# Side-chain substitutions in a nanobody designed against UBLCP1

The target was ubiquitin-like domain containing CTD phosphatase 1 (UBLCP1), represented by its ubiquitin-like region and an acidic tail. The site spanned an exposed strand, a neighboring helix and part of that tail.

Target sequence: MALPIIVKWGGQEYSVTTLSEDDTVLDLKQFLKTLTGVLPERQKLLGLKVKGKPAENDVKLGALKLKPNTKIMMMGTREESLEDVLGPPPDNDDVVNDFDIEKFFLQH

Starting nanobody: QVKLEESGGGSVQTGGSLRLTCAASGRTSSIEAMGWFRQAPGKEREFVSGILWKAGATGYADSVKGRFTISRDNAKNTVDLQMNSLKPEDTAIYYCAAATRLPGLAERSSYTYWGQGTQVTVSS

Co-folded model of the target and the binder:
Amino acid sequence: MALPIIVKWGGQEYSVTTLSEDDTVLDLKQFLKTLTGVLPERQKLLGLKVKGKPAENDVKLGALKLKPNTKIMMMGTREESLEDVLGPPPDNDDVVNDFDIEKFFLQH
Amino acid sequence: QVKLEESGGGSVQTGGSLRLTCAASGRTSSIEAMGWFRQAPGKEREFVSGILWKAGATGYADSVKGRFTISRDNAKNTVDLQMNSLKPEDTAIYYCAAATRLPGLAERSSYTYWGQGTQVTVSS
């Protein structure tokens, strides 16, 4: 079951709707990386606790007992490396080609 | 390439509503996210709202949260921005944009393809 989790960071508000109670805190942090560009190890998610201790990355989201639409503050800074933020550049970004039919036939 | 076509702009009174639609065509399989940006005269283009294409997670600038809603239709390759409770400060040219790689839903540099823009004017 998807849990709508709202995360505030950087003057923006993000709605995470694709995670379930079986996903982990690390899964949340990986998803927040896609939204914000902040690496999981640089993220601090304020108020996520289990038994009075900050939740470790392997804790399931269901164990946090979050109410629907709970707002979580994230602290963290992005790395300024383009590869860390944008991912690897395409091999040939001047050429738009999903499939090269000549190369395919030569290979097979 | 990806082509983006915006529609739905116009003029409304303060407190009114508009719905913007952006239709994507071409190599849409490469799209990772779609977003709306806006630019008022004399200002830089700023993030309004975005949505992850596959996962459906959303982001909103603090200035529009609770008033604007982004949604998408994967089958039609469209994204909509429902704008409610409009204010004069929302007056701007609104641009649809598509990102082919992540991260950074609110980062202008993540967006490779841009629409032509549609004017939204909110009169007091």

Both chains are numbered sequentially, without an antibody numbering scheme. All structures and binding effects were model predictions, and experiments might show otherwise.

Initially, the binder's Thr58, Tyr60 and Asp62 formed backbone hydrogen bonds with the target's Ser15, Glu13 and Gly11. CDR2 and CDR3 lay against the target's helix around Phe31 and Leu35. Each round altered the current lead, at first the starting nanobody. Substituted residues below belong to the binder, and their contact partners to the target.

## 1. Pro103 to Tyr

Pro103, in CDR3, rested against the target's Lys33, Thr34, Gly37, Val85 and Leu86. With Tyr here, the binder was predicted to bind far more weakly than the current lead. No reliable complex emerged, perhaps because a rigid aromatic ring fitted poorly between helix and tail.

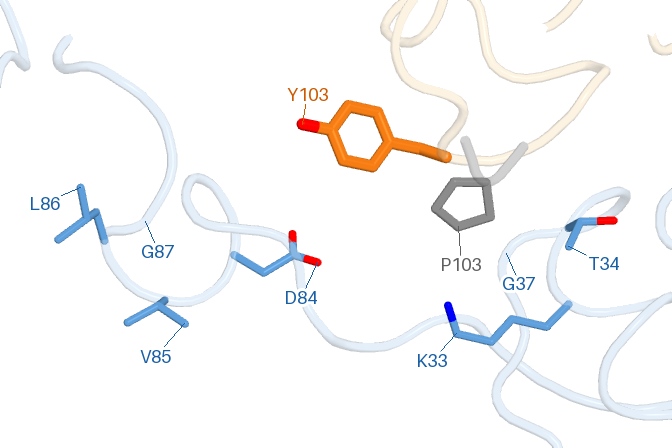
Pro103 to Tyr near the target's Thr34, Val85 and Leu86, with the old side chain gray, the new one orange and target residues blue. Throughout, dashed lines are the polar contacts of just the one model drawn; the text follows the consensus of the predictions, so the two can differ.

## 2. Gly59 to Tyr

Gly59, in CDR2, only grazed the target's Glu13 and Tyr14. When it became Tyr, predicted binding fell sharply. The binder could not be placed with confidence, suggesting that the ring crowded the backbone pairing on either side.

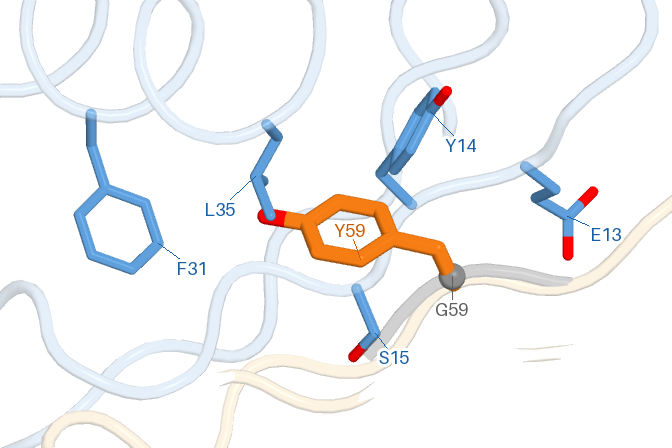
Gly59 to Tyr, overlaid on the earlier pose, with the target's Glu13, Tyr14 and Leu35.

## 3. Gly59 to Asn

The same glycine, beside the target's Glu13 and Tyr14, was changed to Asn. This left the modelled hold on the target much looser. The binding mode was again uncertain, so a smaller, polar side chain apparently offered no remedy.

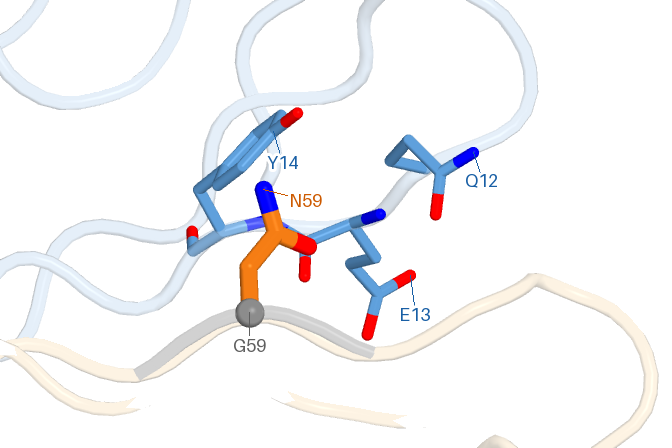
Gly59 to Asn, overlaid on the earlier pose, with the target's Gln12, Glu13 and Tyr14.

## 4. Gly59 to Ser

Ser next replaced Gly59 at the edge of the target's strand. The substitution was predicted to make a far looser binder, with no dependable placement. Since Ser adds little bulk, the position may have needed glycine's lack of a side chain or its backbone freedom.

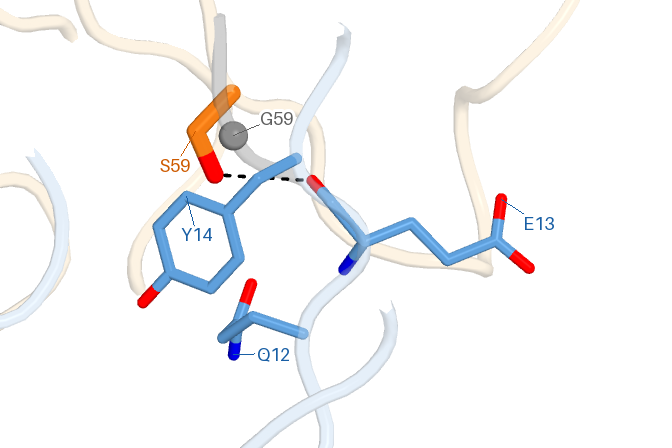
Gly59 to Ser beside the target's Gln12, Glu13 and Tyr14.

## 5. Ala57 to Leu

Ala57, in CDR2, lay against the target's Phe31. Computed binding deteriorated greatly after its replacement by Leu, and no convincing complex formed. Leucine ordinarily suits an aromatic neighbor, but space was probably lacking here.

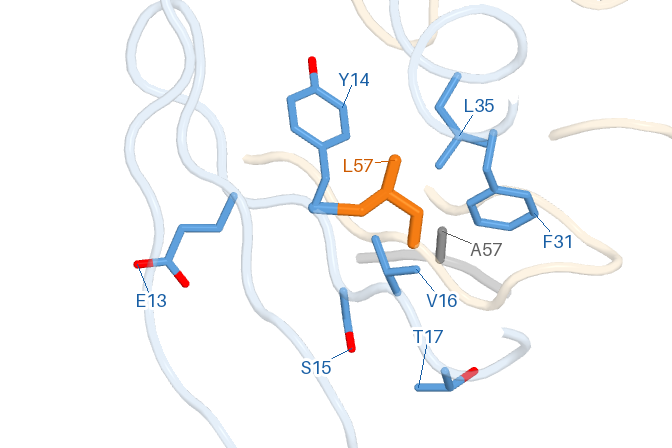
Ala57 to Leu among the target's Ser15, Phe31 and Leu35.

## 6. Ala57 to Phe

Ala57 was then changed to Phe, exchanging the methyl group beside the target's Phe31 for a ring. The variant was predicted to bind far less tightly than the current lead. Its position was unresolved, consistent with crowding outweighing any aromatic stacking.

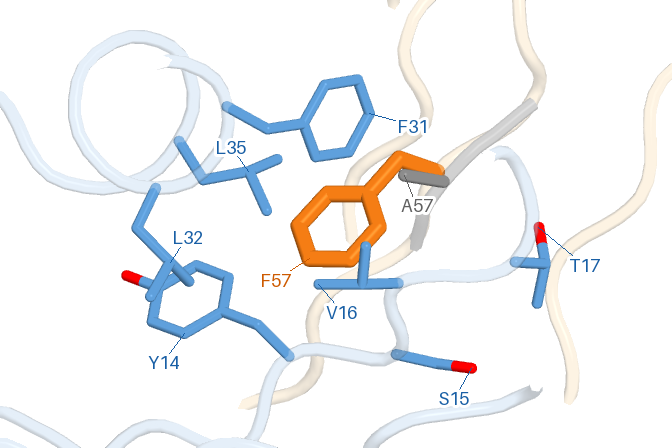
Ala57 to Phe, overlaid on the earlier pose, with the target's Val16, Phe31 and Leu35.

## 7. Ser110 to Ala

Ser110, in CDR3, brushed the target's Leu86. With Ala, the binder was expected to bind much more weakly, and it found no reliable orientation. So slight a contact did not explain the loss, although the hydroxyl may have supported the loop's shape.

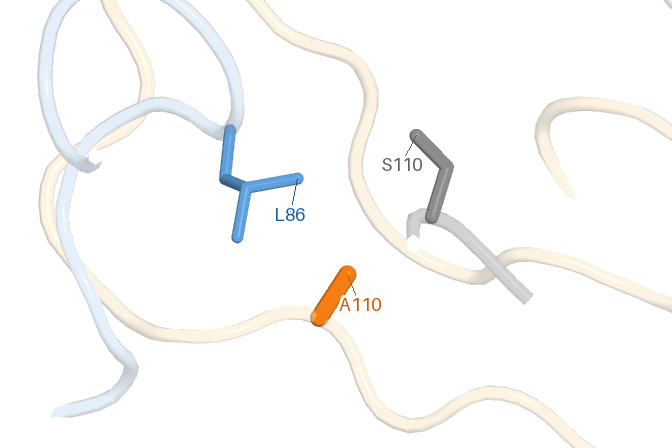
Ser110 to Ala, overlaid on the earlier pose, with the target's Leu86.

## 8. Gly59 to Leu

Gly59, still skimming the target's Glu13 and Tyr14, was changed to Leu. Predicted binding dropped steeply, leaving no trustworthy complex. Aromatic, polar and aliphatic replacements had now fared alike, pointing to a geometric constraint.

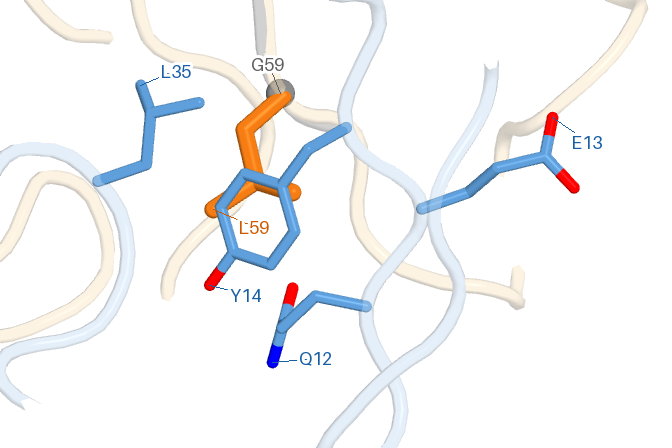
Gly59 to Leu, overlaid on the earlier pose, with the target's Glu13, Tyr14 and Leu35.

## 9. Ala57 to Gly

Changing Ala57 to Gly removed the methyl group that met the target's Phe31. This left the predicted hold tighter, and the variant became the current lead.

The binder shifted, with Gly57 lightly touching the target's Ser15, Phe31 and Leu35. The binder's Arg101 lost its contact with Leu86, and Pro103 its contacts with Val85 and Leu86. Together with rounds 5 and 6, this suggested that less bulk let CDR2 settle more comfortably.

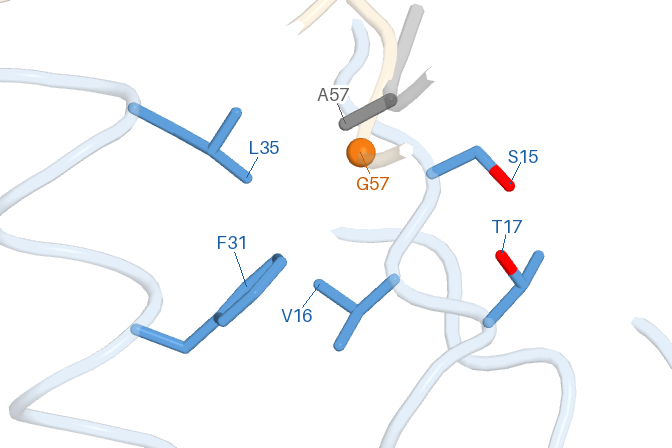
Ala57 to Gly near the target's Ser15, Phe31 and Leu35.

## 10. Ala55 to Leu

Ala55, also in CDR2, likewise touched the target's Phe31. Replacing it with Leu was predicted to make a tighter binder, and the substitution was carried forward.

Leu55 retained the Phe31 contact, and the backbones of both Leu55 and the binder's Gly57 gained hydrogen bonds to the target's Thr17. This position apparently had room for a larger hydrophobic group, which may have steadied the loop.

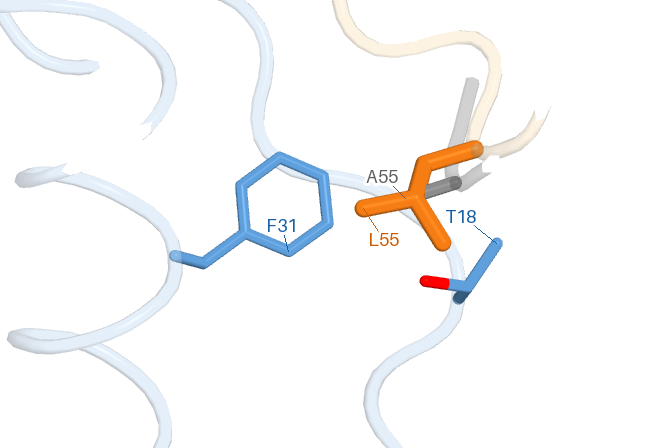
Ala55 to Leu beside the target's Thr18 and Phe31.

## 11. Thr112 to Ser

Thr112, in CDR3, had no persistent contact with the target. After its change to Ser, modelled binding remained comparable, and the current lead was retained.

Ser112 also lacked a steady partner. The binder's Arg101 gained contact with the target's Pro89, while Gly57 lost its bond to Thr17, changes that may have offset each other.

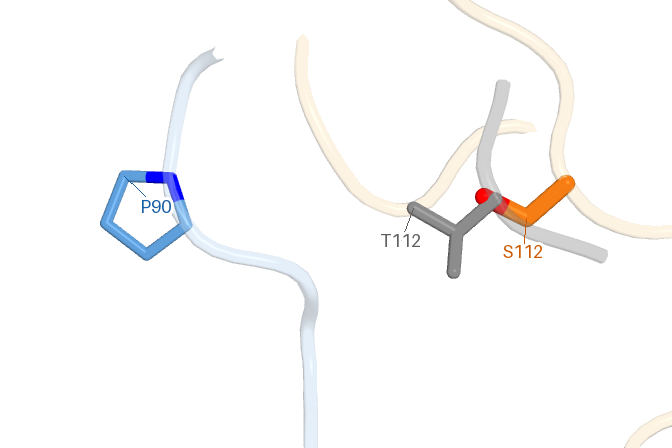
Thr112 to Ser near the target's Pro90.

## 12. Arg101 to Leu

Arg101, in CDR3, had no lasting target contact in the current lead. The Leu variant was predicted to bind far less tightly, and could not be positioned reliably. Direct contacts gave no explanation, but the positive charge may have complemented the acidic tail.

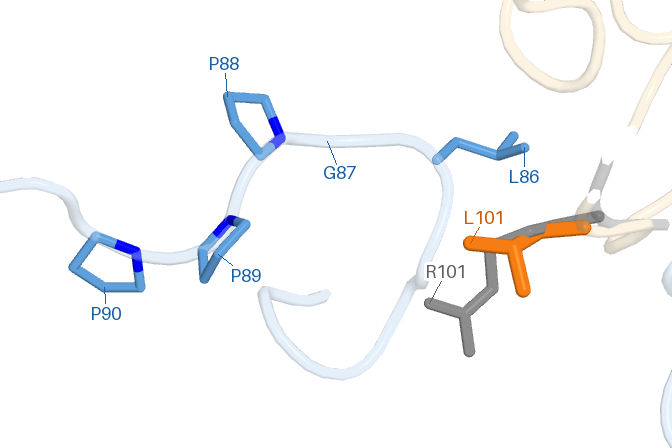
Arg101 to Leu near the target's Leu86, Pro88 and Pro89.

## 13. Leu105 to Asn

Leu105, in CDR3, lay against the target's Leu35 and shared a backbone hydrogen bond with it. With Asn, the binder was predicted to bind much more weakly. No credible complex remained, probably because a polar amide could not replace the hydrophobic contact.

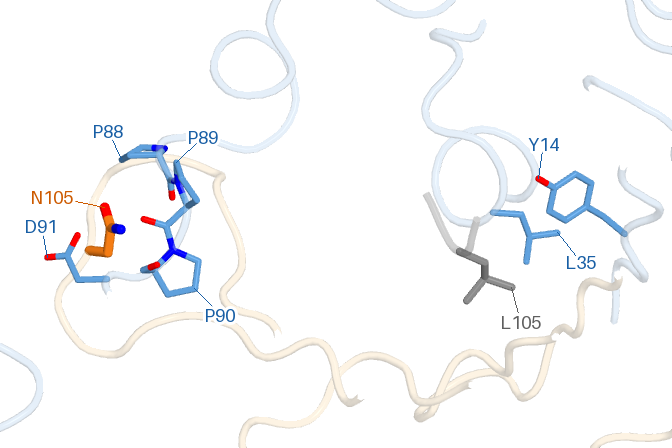
Leu105 to Asn, overlaid on the earlier pose, with the target's Tyr14 and Leu35.

## 14. Ala106 to Gln

Ala106, in CDR3, sat against the target's Gln12. When it became Gln, computed binding fell substantially.

The binder moved, and Gln106 touched the target's Thr36, hydrogen bonding to its backbone and to Tyr14. These bonds apparently did not repay the displacement needed to accommodate a longer side chain.

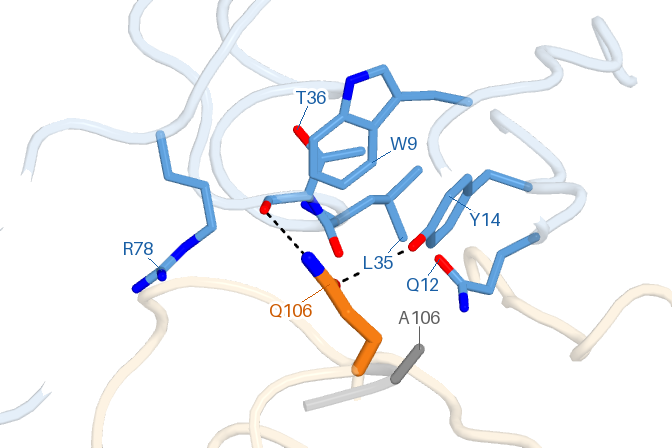
Ala106 to Gln among the target's Gln12, Tyr14 and Thr36.

## 15. Ala106 to Leu

The same alanine, next to the target's Gln12, was changed to Leu. This left the predicted hold far looser and the binding mode undefined. With polar and hydrophobic replacements both disfavored, size was the likely limit.

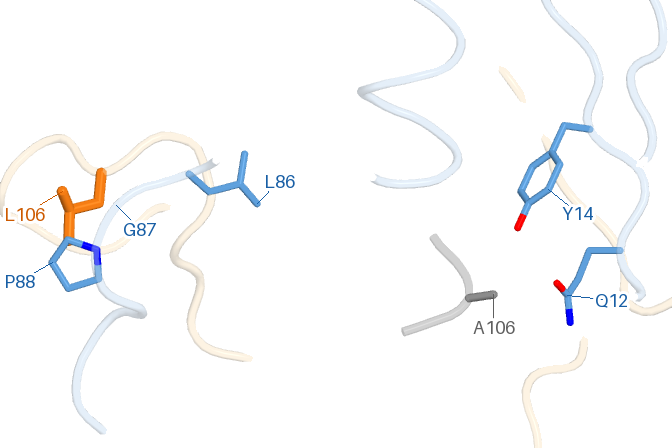
Ala106 to Leu, overlaid on the earlier pose, with the target's Gln12 and Tyr14.

## 16. Gly104 to Ser

Gly104, in CDR3, lightly touched the target's Thr34 through Gly37 and Arg78. Replacing it with Ser was predicted to make a looser binder.

Ser104 formed hydrogen bonds with the target's Arg78 and the backbone of Thr36. Their benefit may have been outweighed by strain in a turn suited to glycine.

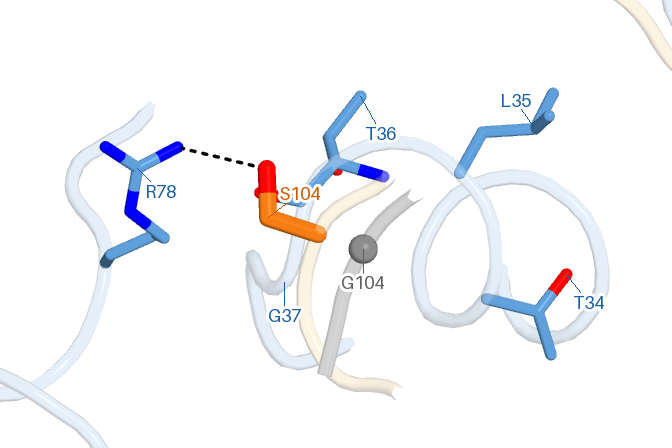
Gly104 to Ser beside the target's Thr36, Gly37 and Arg78.

## 17. Pro103 to Arg

In the current lead, the backbone of Pro103 hydrogen bonded with the target's Gly37 and Arg78. Predicted binding improved after its change to Arg, which was kept.

Arg103 exchanged those bonds for a salt bridge with the target's Asp84, and the binder's Leu105 regained contact with Tyr14. Unlike Tyr, tested in an earlier background, Arg offered a flexible, positive side chain that plausibly suited the acidic tail.

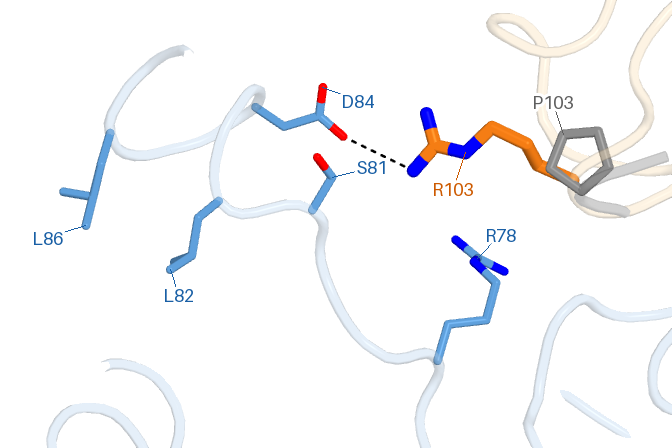
Pro103 to Arg near the target's Arg78, Ser81 and Asp84.

## 18. Thr58 to Tyr

Thr58, in CDR2, paired through its backbone with the target's Ser15. The Tyr variant was predicted to bind more tightly and became the current lead.

Tyr58 preserved that pairing and lay against the target's Ser15 and Thr17, while the binder's Gly56 gained backbone hydrogen bonds to Thr17. The ring probably covered more of the strand without obstructing it.

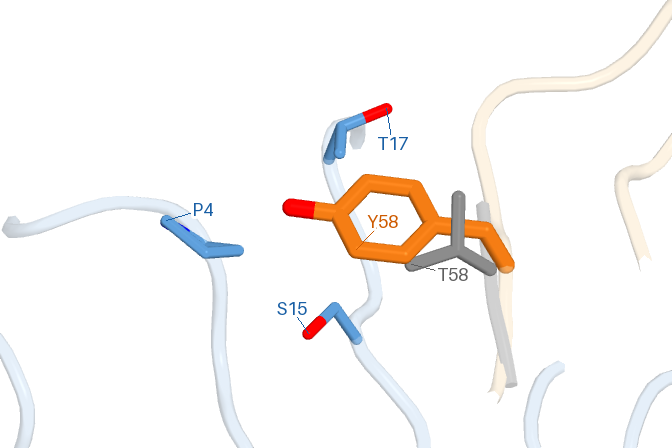
Thr58 to Tyr, with the old binder overlaid on the new pose, beside the target's Pro4, Ser15 and Thr17.

## What the predictions favor

The best design combined Ala55 to Leu, Ala57 to Gly, Thr58 to Tyr and Pro103 to Arg. It was predicted to bind far better than the starting nanobody, through a confidently modelled interface.

Final nanobody: QVKLEESGGGSVQTGGSLRLTCAASGRTSSIEAMGWFRQAPGKEREFVSGILWKLGGYGYADSVKGRFTISRDNAKNTVDLQMNSLKPEDTAIYYCAAATRLRGLAERSSYTYWGQGTQVTVSS

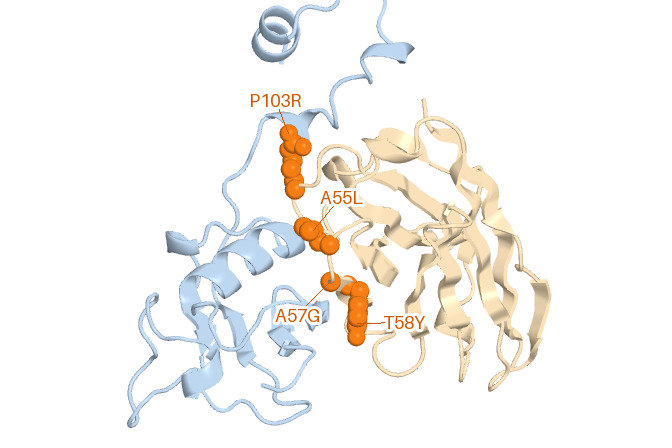
The final complex, with the target pale blue, the binder pale orange and side chains differing from the start as orange spheres.

Along the target's strand and its flanking loops, the predictions favored backbone pairing by the binder's Gly56, Tyr58, Tyr60 and Asp62, with an aromatic side chain at 58 and glycine at 57 and 59. Against the helix, they favored leucine at binder position 55 for Phe31 and at 105 for Leu35 and Tyr14. The binder's Leu52 and Leu102 also covered this helix but were never varied.

Toward the acidic tail, they favored arginine at binder positions 101 and 103, both of which formed salt bridges with the target's Glu83 in the final model. Untested salt bridges also joined the binder's Arg27, Lys65 and Glu107 to the target's Asp93, Glu13 and Arg78, respectively.

The predictions disfavored added bulk at binder positions 57, 59, 104 and 106, even where it brought new hydrogen bonds. They also argued against tyrosine at 103, a polar replacement for Leu105, and removal of the Arg101 charge or the Ser110 hydroxyl.